Researcher: A histidine flanked by tyrosines marks this largely helical site on a bacterial DUF5618 domain-containing protein.

The target sequence is MKELVRYLDNAKELLRKSPIEGNHYTDEKYVKSACGVAYLGVLKAIEEHLLKKGLTKKELPKKVEEYRNALQKYVSVHNGKLLKEFDDLYDELHIAGYYRGLLHRVDIVKGALKSAEEFIEELK

The starting minibinder, 70 residues long, is SNASALGFSDEWFEAIKAAAKNDPAAQELPKGNPMTEEDVAEIGEMMRKRFDDPEPVEELIATMQEVANS

Folding the sequences together gives this model.
């Protein structure tokens, strides 16, 4: 199995393929793809943490609510910070970036990938 | 704003911009190892299992494959 860092490295590689005009990426397929891959890195980080907690592969979450519930139950025992970070990553990377293709500004997209990186590091 | 059209608040987008305040555009993305066929296979498998709607998923996998082949 590849390291979690490969997900973010591949997302960044996808971003590098888009031309930039001013402060906007211009080829949305690369931005959408990068956001999707970064979100999968977030999901993979949660799965790896749950496996370390003793869950089996069969017990891993499959739907977003299950990932969120697992974070609440097994990981985020303080003030809900990780849950809010996950909700923000879901909304930004999966919905806005990947599914809707609405993220275009370089600083916003790079910031979202940085937030995913920080979330993944926090779960390690 | 695009944030309003998505149902996200402008505060949410401003918080994301603040998190990128160490100016990711001024910090060049480090060169990583190129995307490989193995990366595409692993990520694609996870994507098919975790994302809804197969058409957007297959478009994304095709984009990754294109990059891995380039």
């Amino acid at each position: 199995m590849k390291e979690l860092v490969r997900y973010l490295d591949n997302a960044k590689e996808l971003l590098r393929k888009s031309p930039i005009e001013g402060n906007h990426y211009t080829d949305e397929k690369y931005v959408k793809s990068a956001c999707g891959v970064a979100y999968l890195g977030v999901l993979k980080a949660i799965e790896e943490h749950l496996l370390k907690k003793g869950l089996t592969k069969k017990e891993l979450p499959k739907k977003v609510e299950e990932y969120r519930n697992a974070l609440q139950k097994y990981v985020s025992v303080h003030n809900g910070k990780l849950l809010k970070e996950f909700d923000d990553l879901y909304d930004e990377l999966h919905i806005a970036g990947y599914y809707r293709g609405l993220l275009h500004r370089v600083d916003i997209v790079k910031g979202a990938l940085k937030s995913a990186e920080e979330f993944i590091e926090e779960l390690k | 704003s695009n944030a309003s059209a998505l149902g996200f608040s402008d505060e949410w987008f401003e918080a994301i911009k603040a998190a990128a305040k160490n100016d990711p555009a001024a910090q060049e993305l480090p060169k990583g190892n190129p995307m490989t066929e193995e990366d595409v296979a692993e990520i694609g498998e996870m994507m098919r299992k975790r994302f809804d709607d197969p058409e957007p998923v297959e478009e994304l996998i095709a984009t990754m494959q294109e990059v891995a082949n380039s």

How do they meet?

Modeller: Binder F51 rests against that histidine, target H94, and against Y39 and Y98, while the binder's fourth and fifth helices lie along the neighbouring surface. Every structure and binding effect here is inferred by computation, not observed.

Researcher: What does I16Q+A20Q do in the binder's second helix?

Modeller: Predicted affinity is far higher. I16 and A20 only graze the target around D107, I108 and G111. In a shifted pose, Q16 hydrogen-bonds to target Y25 and the L15 backbone, Q20 bonds to the target's S18 backbone, and both lean on its I20. Amides probably suit these available polar groups, though the credit cannot be divided. This mutant becomes the best design so far, the base for further replacements.

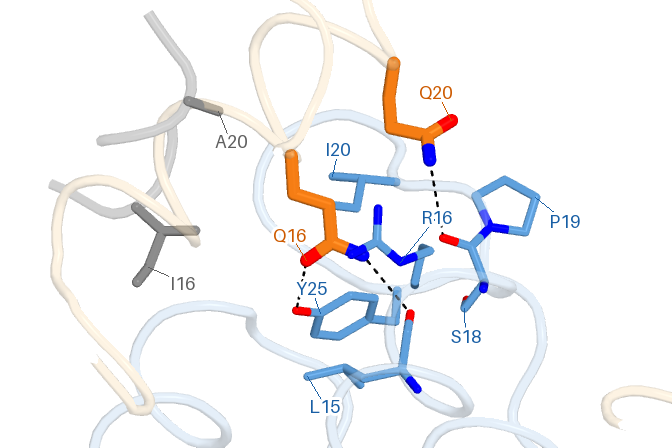
I16Q+A20Q near target L15, S18, I20 and Y25, with the old binder laid onto the new pose, old side chains gray, new ones orange and target residues blue. Each close-up shows one of several predicted models, with close polar atoms joined by dashes; a bond that most other predictions lack is treated as absent in the text.

Researcher: And P56L, in the fifth helix?

Modeller: Predicted affinity is about the same. Leucine keeps proline's contact with target Y99 and adds K32 and Y98, but hydrogen bonds to Y98 and Y99 and a salt bridge to K29 disappear elsewhere. The changes may cancel, and proline stays.

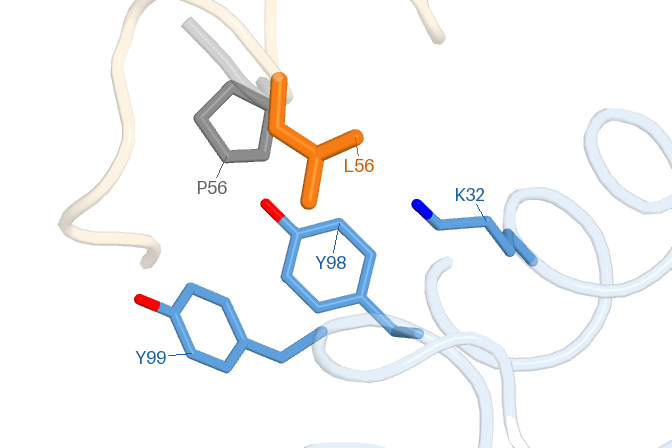
P56L beside target K32, Y98 and Y99.

Researcher: What about M35Y, in the loop before the fourth helix?

Modeller: Predicted affinity is far lower. Methionine nestles against target N10 and L14, whereas the mutant cannot be placed with confidence. A rigid ring may not fit where a flexible chain does, but there are no reliable contacts to confirm that.

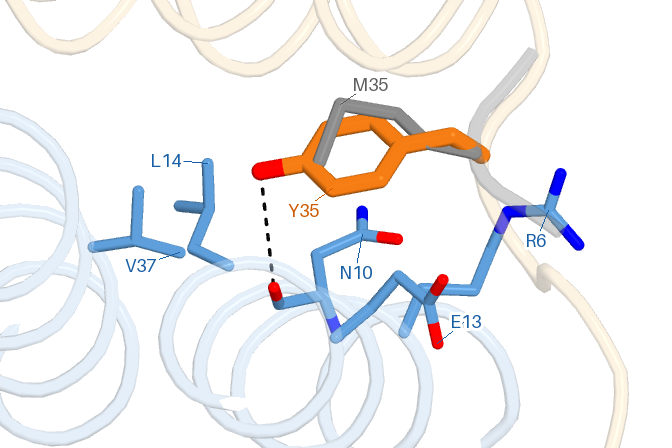
M35Y with target N10, E13 and L14.

Researcher: How does D10A fare, in the second helix?

Modeller: It gives lower predicted affinity. Aspartate forms salt bridges with target K110 and K114, while alanine finds no lasting partner. The pose shifts, and binder G7 and F8 lose contact with target K12, suggesting that a polar group here helps position this stretch.

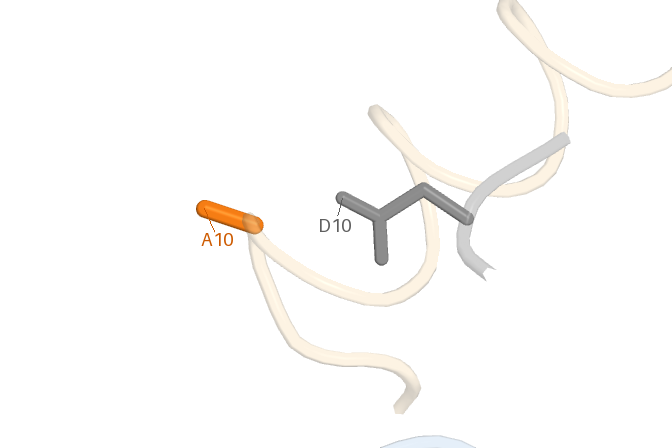
D10A, with the old binder laid onto the new pose.

Researcher: What happens with M35L+E66F?

Modeller: Predicted affinity is much lower. Leucine keeps the loop's contact with target N10 but loses L14. In the fifth helix, phenylalanine gives up glutamate's salt bridge to target K29 and hydrogen bond to Y30, merely brushing that tyrosine. Either replacement, or both, could be responsible.

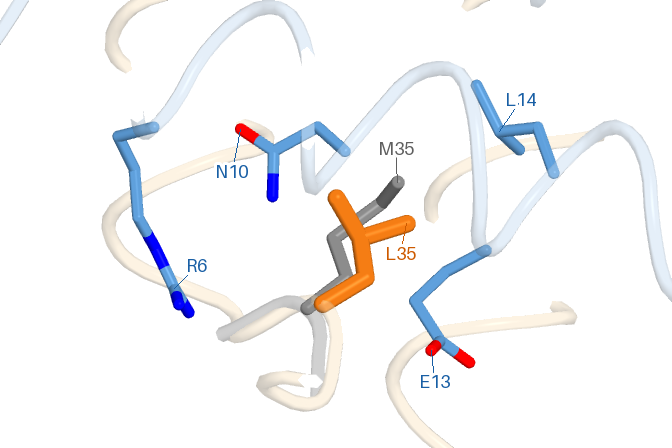
M35L near target N10, E13 and L14.

Researcher: And W12Y, in the second helix?

Modeller: This mutant has lower predicted affinity. Tryptophan spreads across target K12, L15 and R16. Tyrosine reaches only K12, although it adds a hydrogen bond to that backbone. The larger ring's coverage seems to be worth more than the new bond.

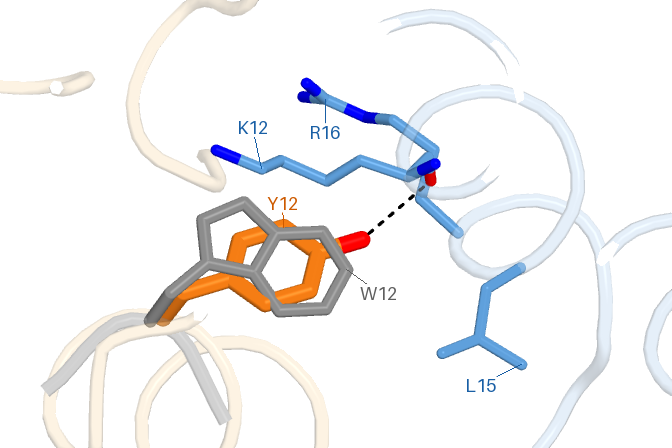
W12Y against target K12, L15 and R16.

Researcher: What does F51M do, in the loop after the fourth helix?

Modeller: Predicted affinity is far lower. Phenylalanine contacts target Y39, L40, H94 and Y98. Methionine retains only H94 and Y98, and the pose shifts. A broad, flat ring probably fills this aromatic patch better than a thin chain.

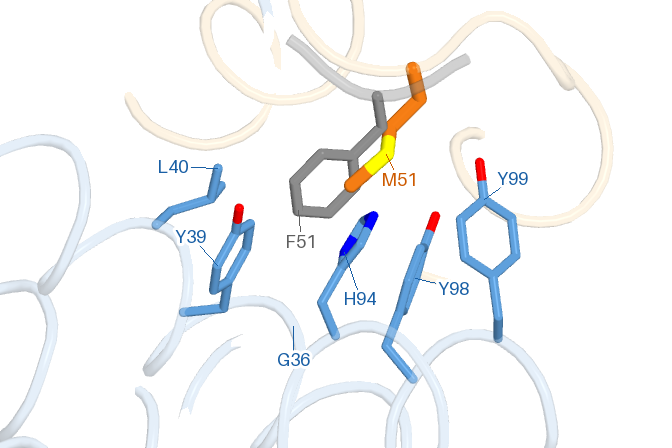
F51M among target Y39, L40, H94 and Y98.

Researcher: How about G7A, in the loop after the first helix?

Modeller: Predicted affinity is essentially unchanged. Alanine preserves the backbone hydrogen bond to target K12 and adds one to E117. A methyl group appears to be tolerated without benefit, so glycine stays.

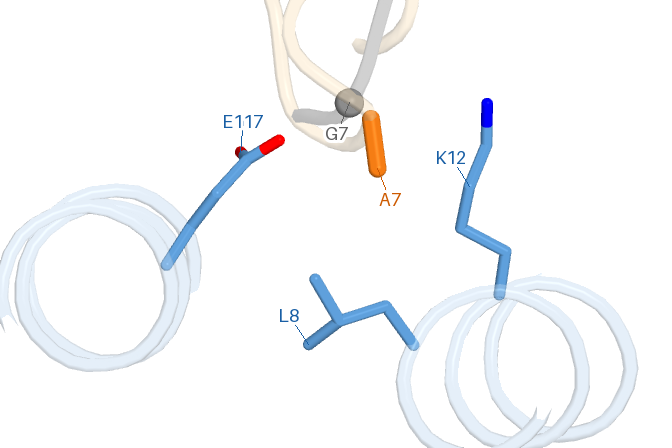
G7A near target L8, K12 and E117.

Researcher: And L6F, next to it in the first helix?

Modeller: Predicted affinity hardly moves. Leucine skims target E117 and phenylalanine skims K12, so the position probably lies too far out for a ring to matter.

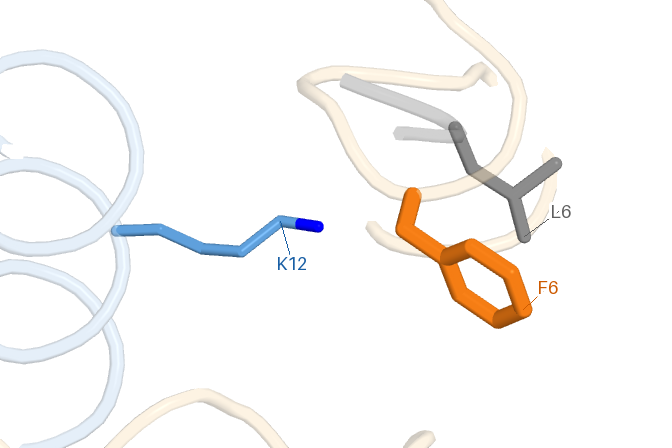
L6F beside target K12.

Researcher: What comes of F8L+E66D?

Modeller: Predicted affinity stays level. Like the loop phenylalanine, leucine lies against target L8, K12 and L113, which may be enough. The shorter aspartate loses glutamate's links to target K29 and Y30, so those look dispensable, at least in this pairing. Neither replacement is kept.

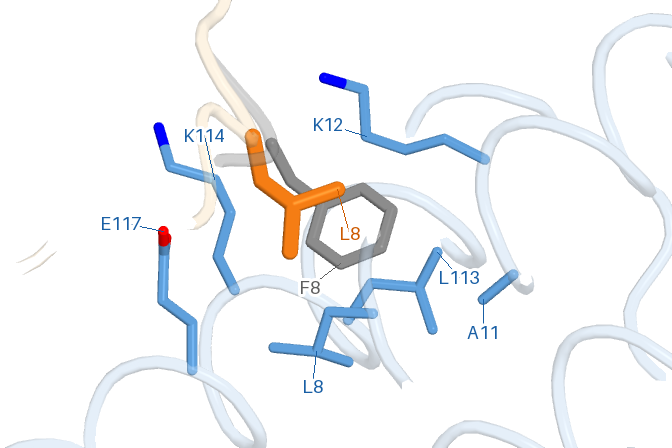
F8L among target L8, K12, L113 and E117.

Researcher: What about P30L, in the third helix?

Modeller: Predicted affinity is higher. Proline's backbone hydrogen bond to target R16 goes, and leucine only brushes E13 and R16. Meanwhile, binder Q16 gains contact with target R16, and binder Q20 bonds to the target's I20 backbone. The benefit may therefore be indirect, through better seating of the second helix. P30L joins the best design so far.

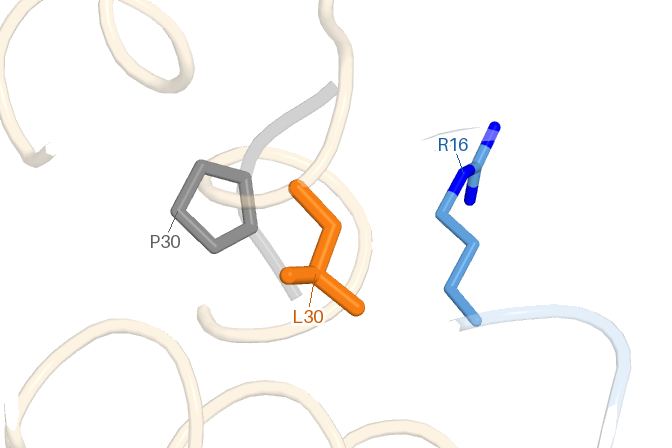
P30L beside target R16.

Researcher: And S4D, in the first helix?

Modeller: Predicted affinity is similar. Serine sits lightly against target V5, D9 and K12, and aspartate makes no persistent contact. The added charge finds no partner, and serine stays.

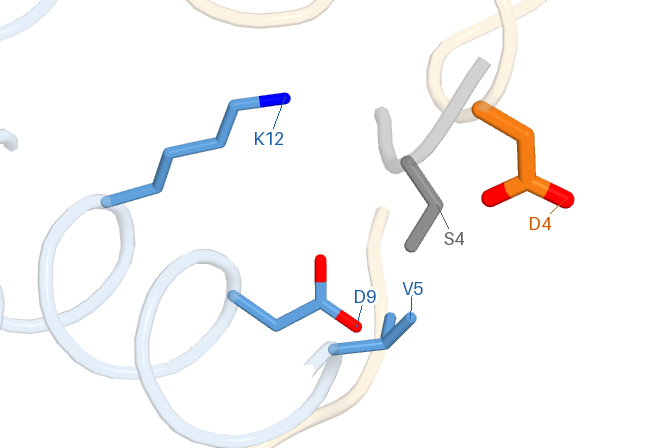
S4D near target V5, D9 and K12.

Researcher: How does L30R compare?

Modeller: Its predicted affinity is far lower. Arginine restores the backbone bond to target R16 that proline makes, while binder Q16 loses its contact with R16. Placing a positive charge beside the target's arginine may add a penalty that neither proline nor leucine pays.

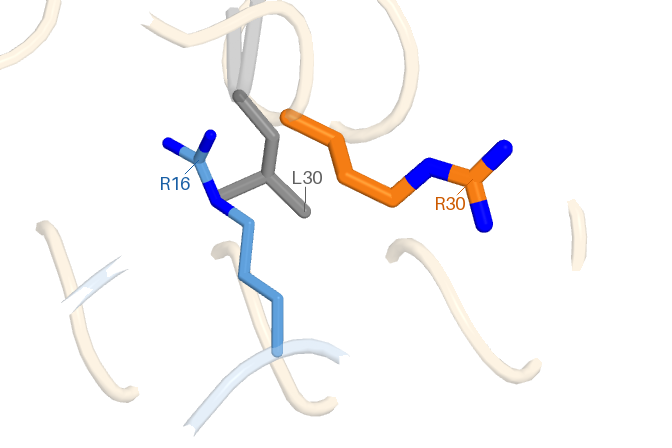
L30R beside target R16.

Researcher: What does I43L do, in the fourth helix?

Modeller: Predicted affinity is higher. Leucine keeps isoleucine's contacts with target Y7, N10 and V37 and also reaches K2 and L40. Branching farther from the backbone probably suits this surface, although contacts elsewhere are both gained and lost. I43L is carried into the best design so far.

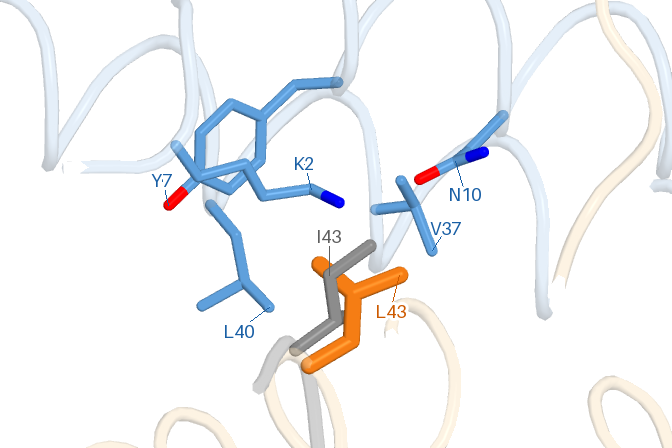
I43L among target K2, Y7, N10, V37 and L40.

Researcher: And D10Q?

Modeller: Predicted affinity is about the same. The salt bridges to target K110 and K114 give way to a hydrogen bond and packing with K110. Taken with the alanine mutant, this suggests that engaging K110 matters more than carrying a charge. Aspartate stays.

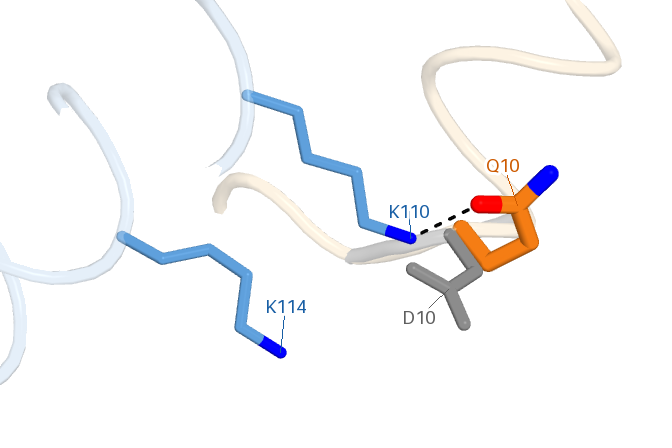
D10Q facing target K110 and K114.

Researcher: How about L43F?

Modeller: Predicted affinity holds steady. The ring covers target Y7, N10, V37 and L40 as leucine does, trading K2 for R6. Both reach L40, unlike isoleucine, which may be their shared advantage. Leucine stays.

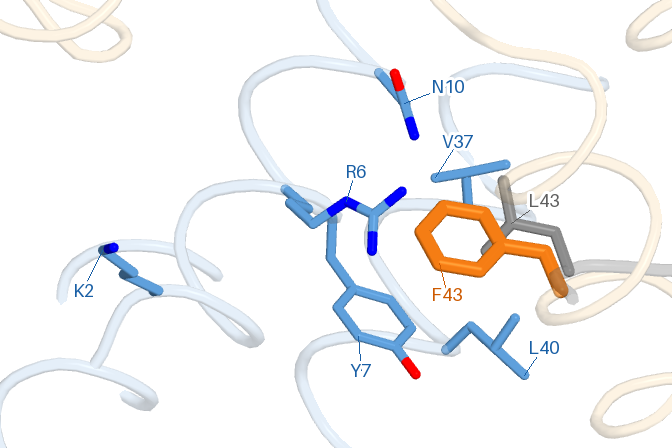
L43F among target R6, Y7, N10, V37 and L40.

Researcher: What happens with Q16I+L60V?

Modeller: Predicted affinity is much lower. Isoleucine loses glutamine's hold on target L15, R16, I20 and Y25, and the pose shifts. In the fifth helix, valine keeps leucine's contacts with target S33 and Y98. That points toward Q16I, but the pair does not isolate it.

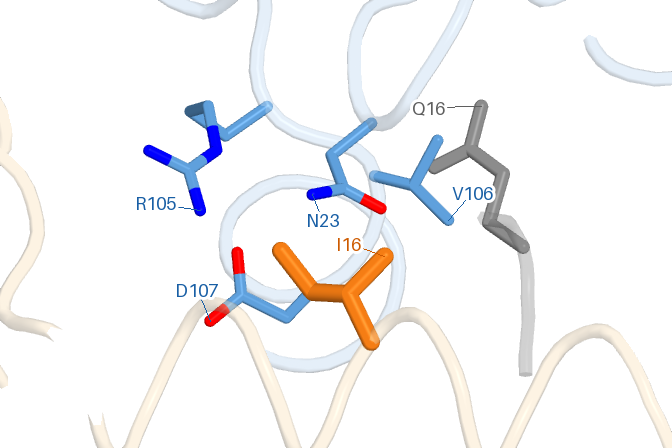
Q16I near target N23, R105, V106 and D107, with the old binder laid onto the new pose.

Researcher: And Q16F on its own?

Modeller: Here predicted affinity is lower. Phenylalanine still lies against target L15, R16, I20 and Y25, but it cannot reproduce glutamine's hydrogen bonds to Y25 and the L15 backbone. Filling the space apparently does not make up for them.

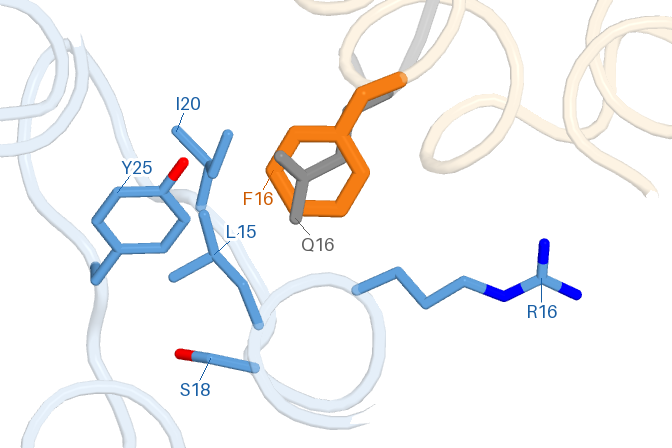
Q16F among target L15, R16, I20 and Y25.

Researcher: What does T36E do, in the loop before the fourth helix?

Modeller: It leaves predicted affinity much as it is. Either side chain only grazes target R6, and contacts near the target's amino terminus rearrange without net benefit. Threonine stays.

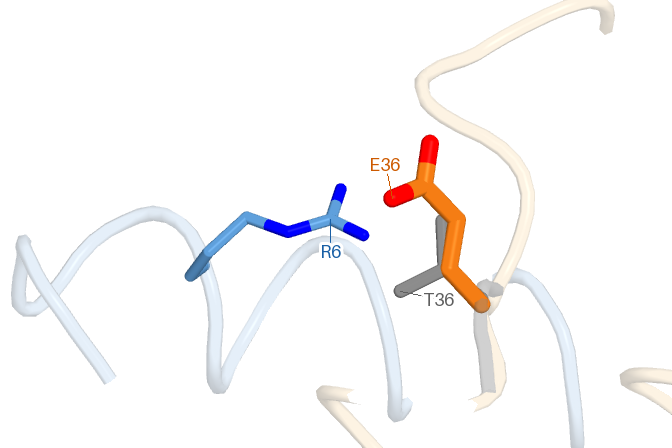
T36E beside target R6.

Researcher: Which design ranks highest overall?

Modeller: The one carrying I16Q+A20Q+P30L+I43L, with a confidently modelled interface and far higher predicted affinity than the start.

Its sequence is SNASALGFSDEWFEAQKAAQKNDPAAQELLKGNPMTEEDVAELGEMMRKRFDDPEPVEELIATMQEVANS

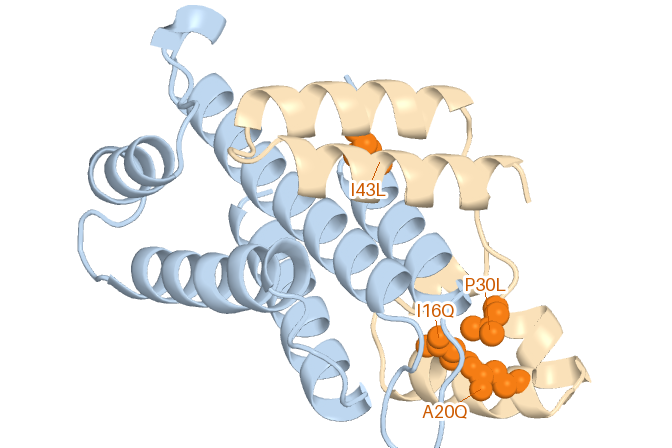
The whole final complex, with the target pale blue, the binder pale orange and side chains that differ from the start as orange spheres.

Researcher: So what does this target want from a binder?

Modeller: The predictions favor a second helix that combines hydrogen bonding with broad packing. That means glutamine at binder position 16 for target Y25 and the L15 backbone, accompanied by glutamine at 20, whose separate contribution is unknown. It also means tryptophan at 12 across target K12, L15 and R16, and aspartate or glutamine at 10 for target K110.

Farther along, they favor hydrophobic side chains of particular shapes: methionine at binder position 35 against target N10 and L14, leucine or phenylalanine at 43 reaching target L40, and phenylalanine at 51 among target Y39, H94 and Y98. Leucine is preferred at 30 despite making little contact. Binder positions 4, 6, 7, 36 and 56 tolerate their replacements, as do 8 and 66 in F8L+E66D.

The predictions argue against alanine at binder position 10, a smaller ring at 12, a nonpolar side chain at 16, arginine at 30, tyrosine at 35 and trading the ring at 51 for a flexible chain.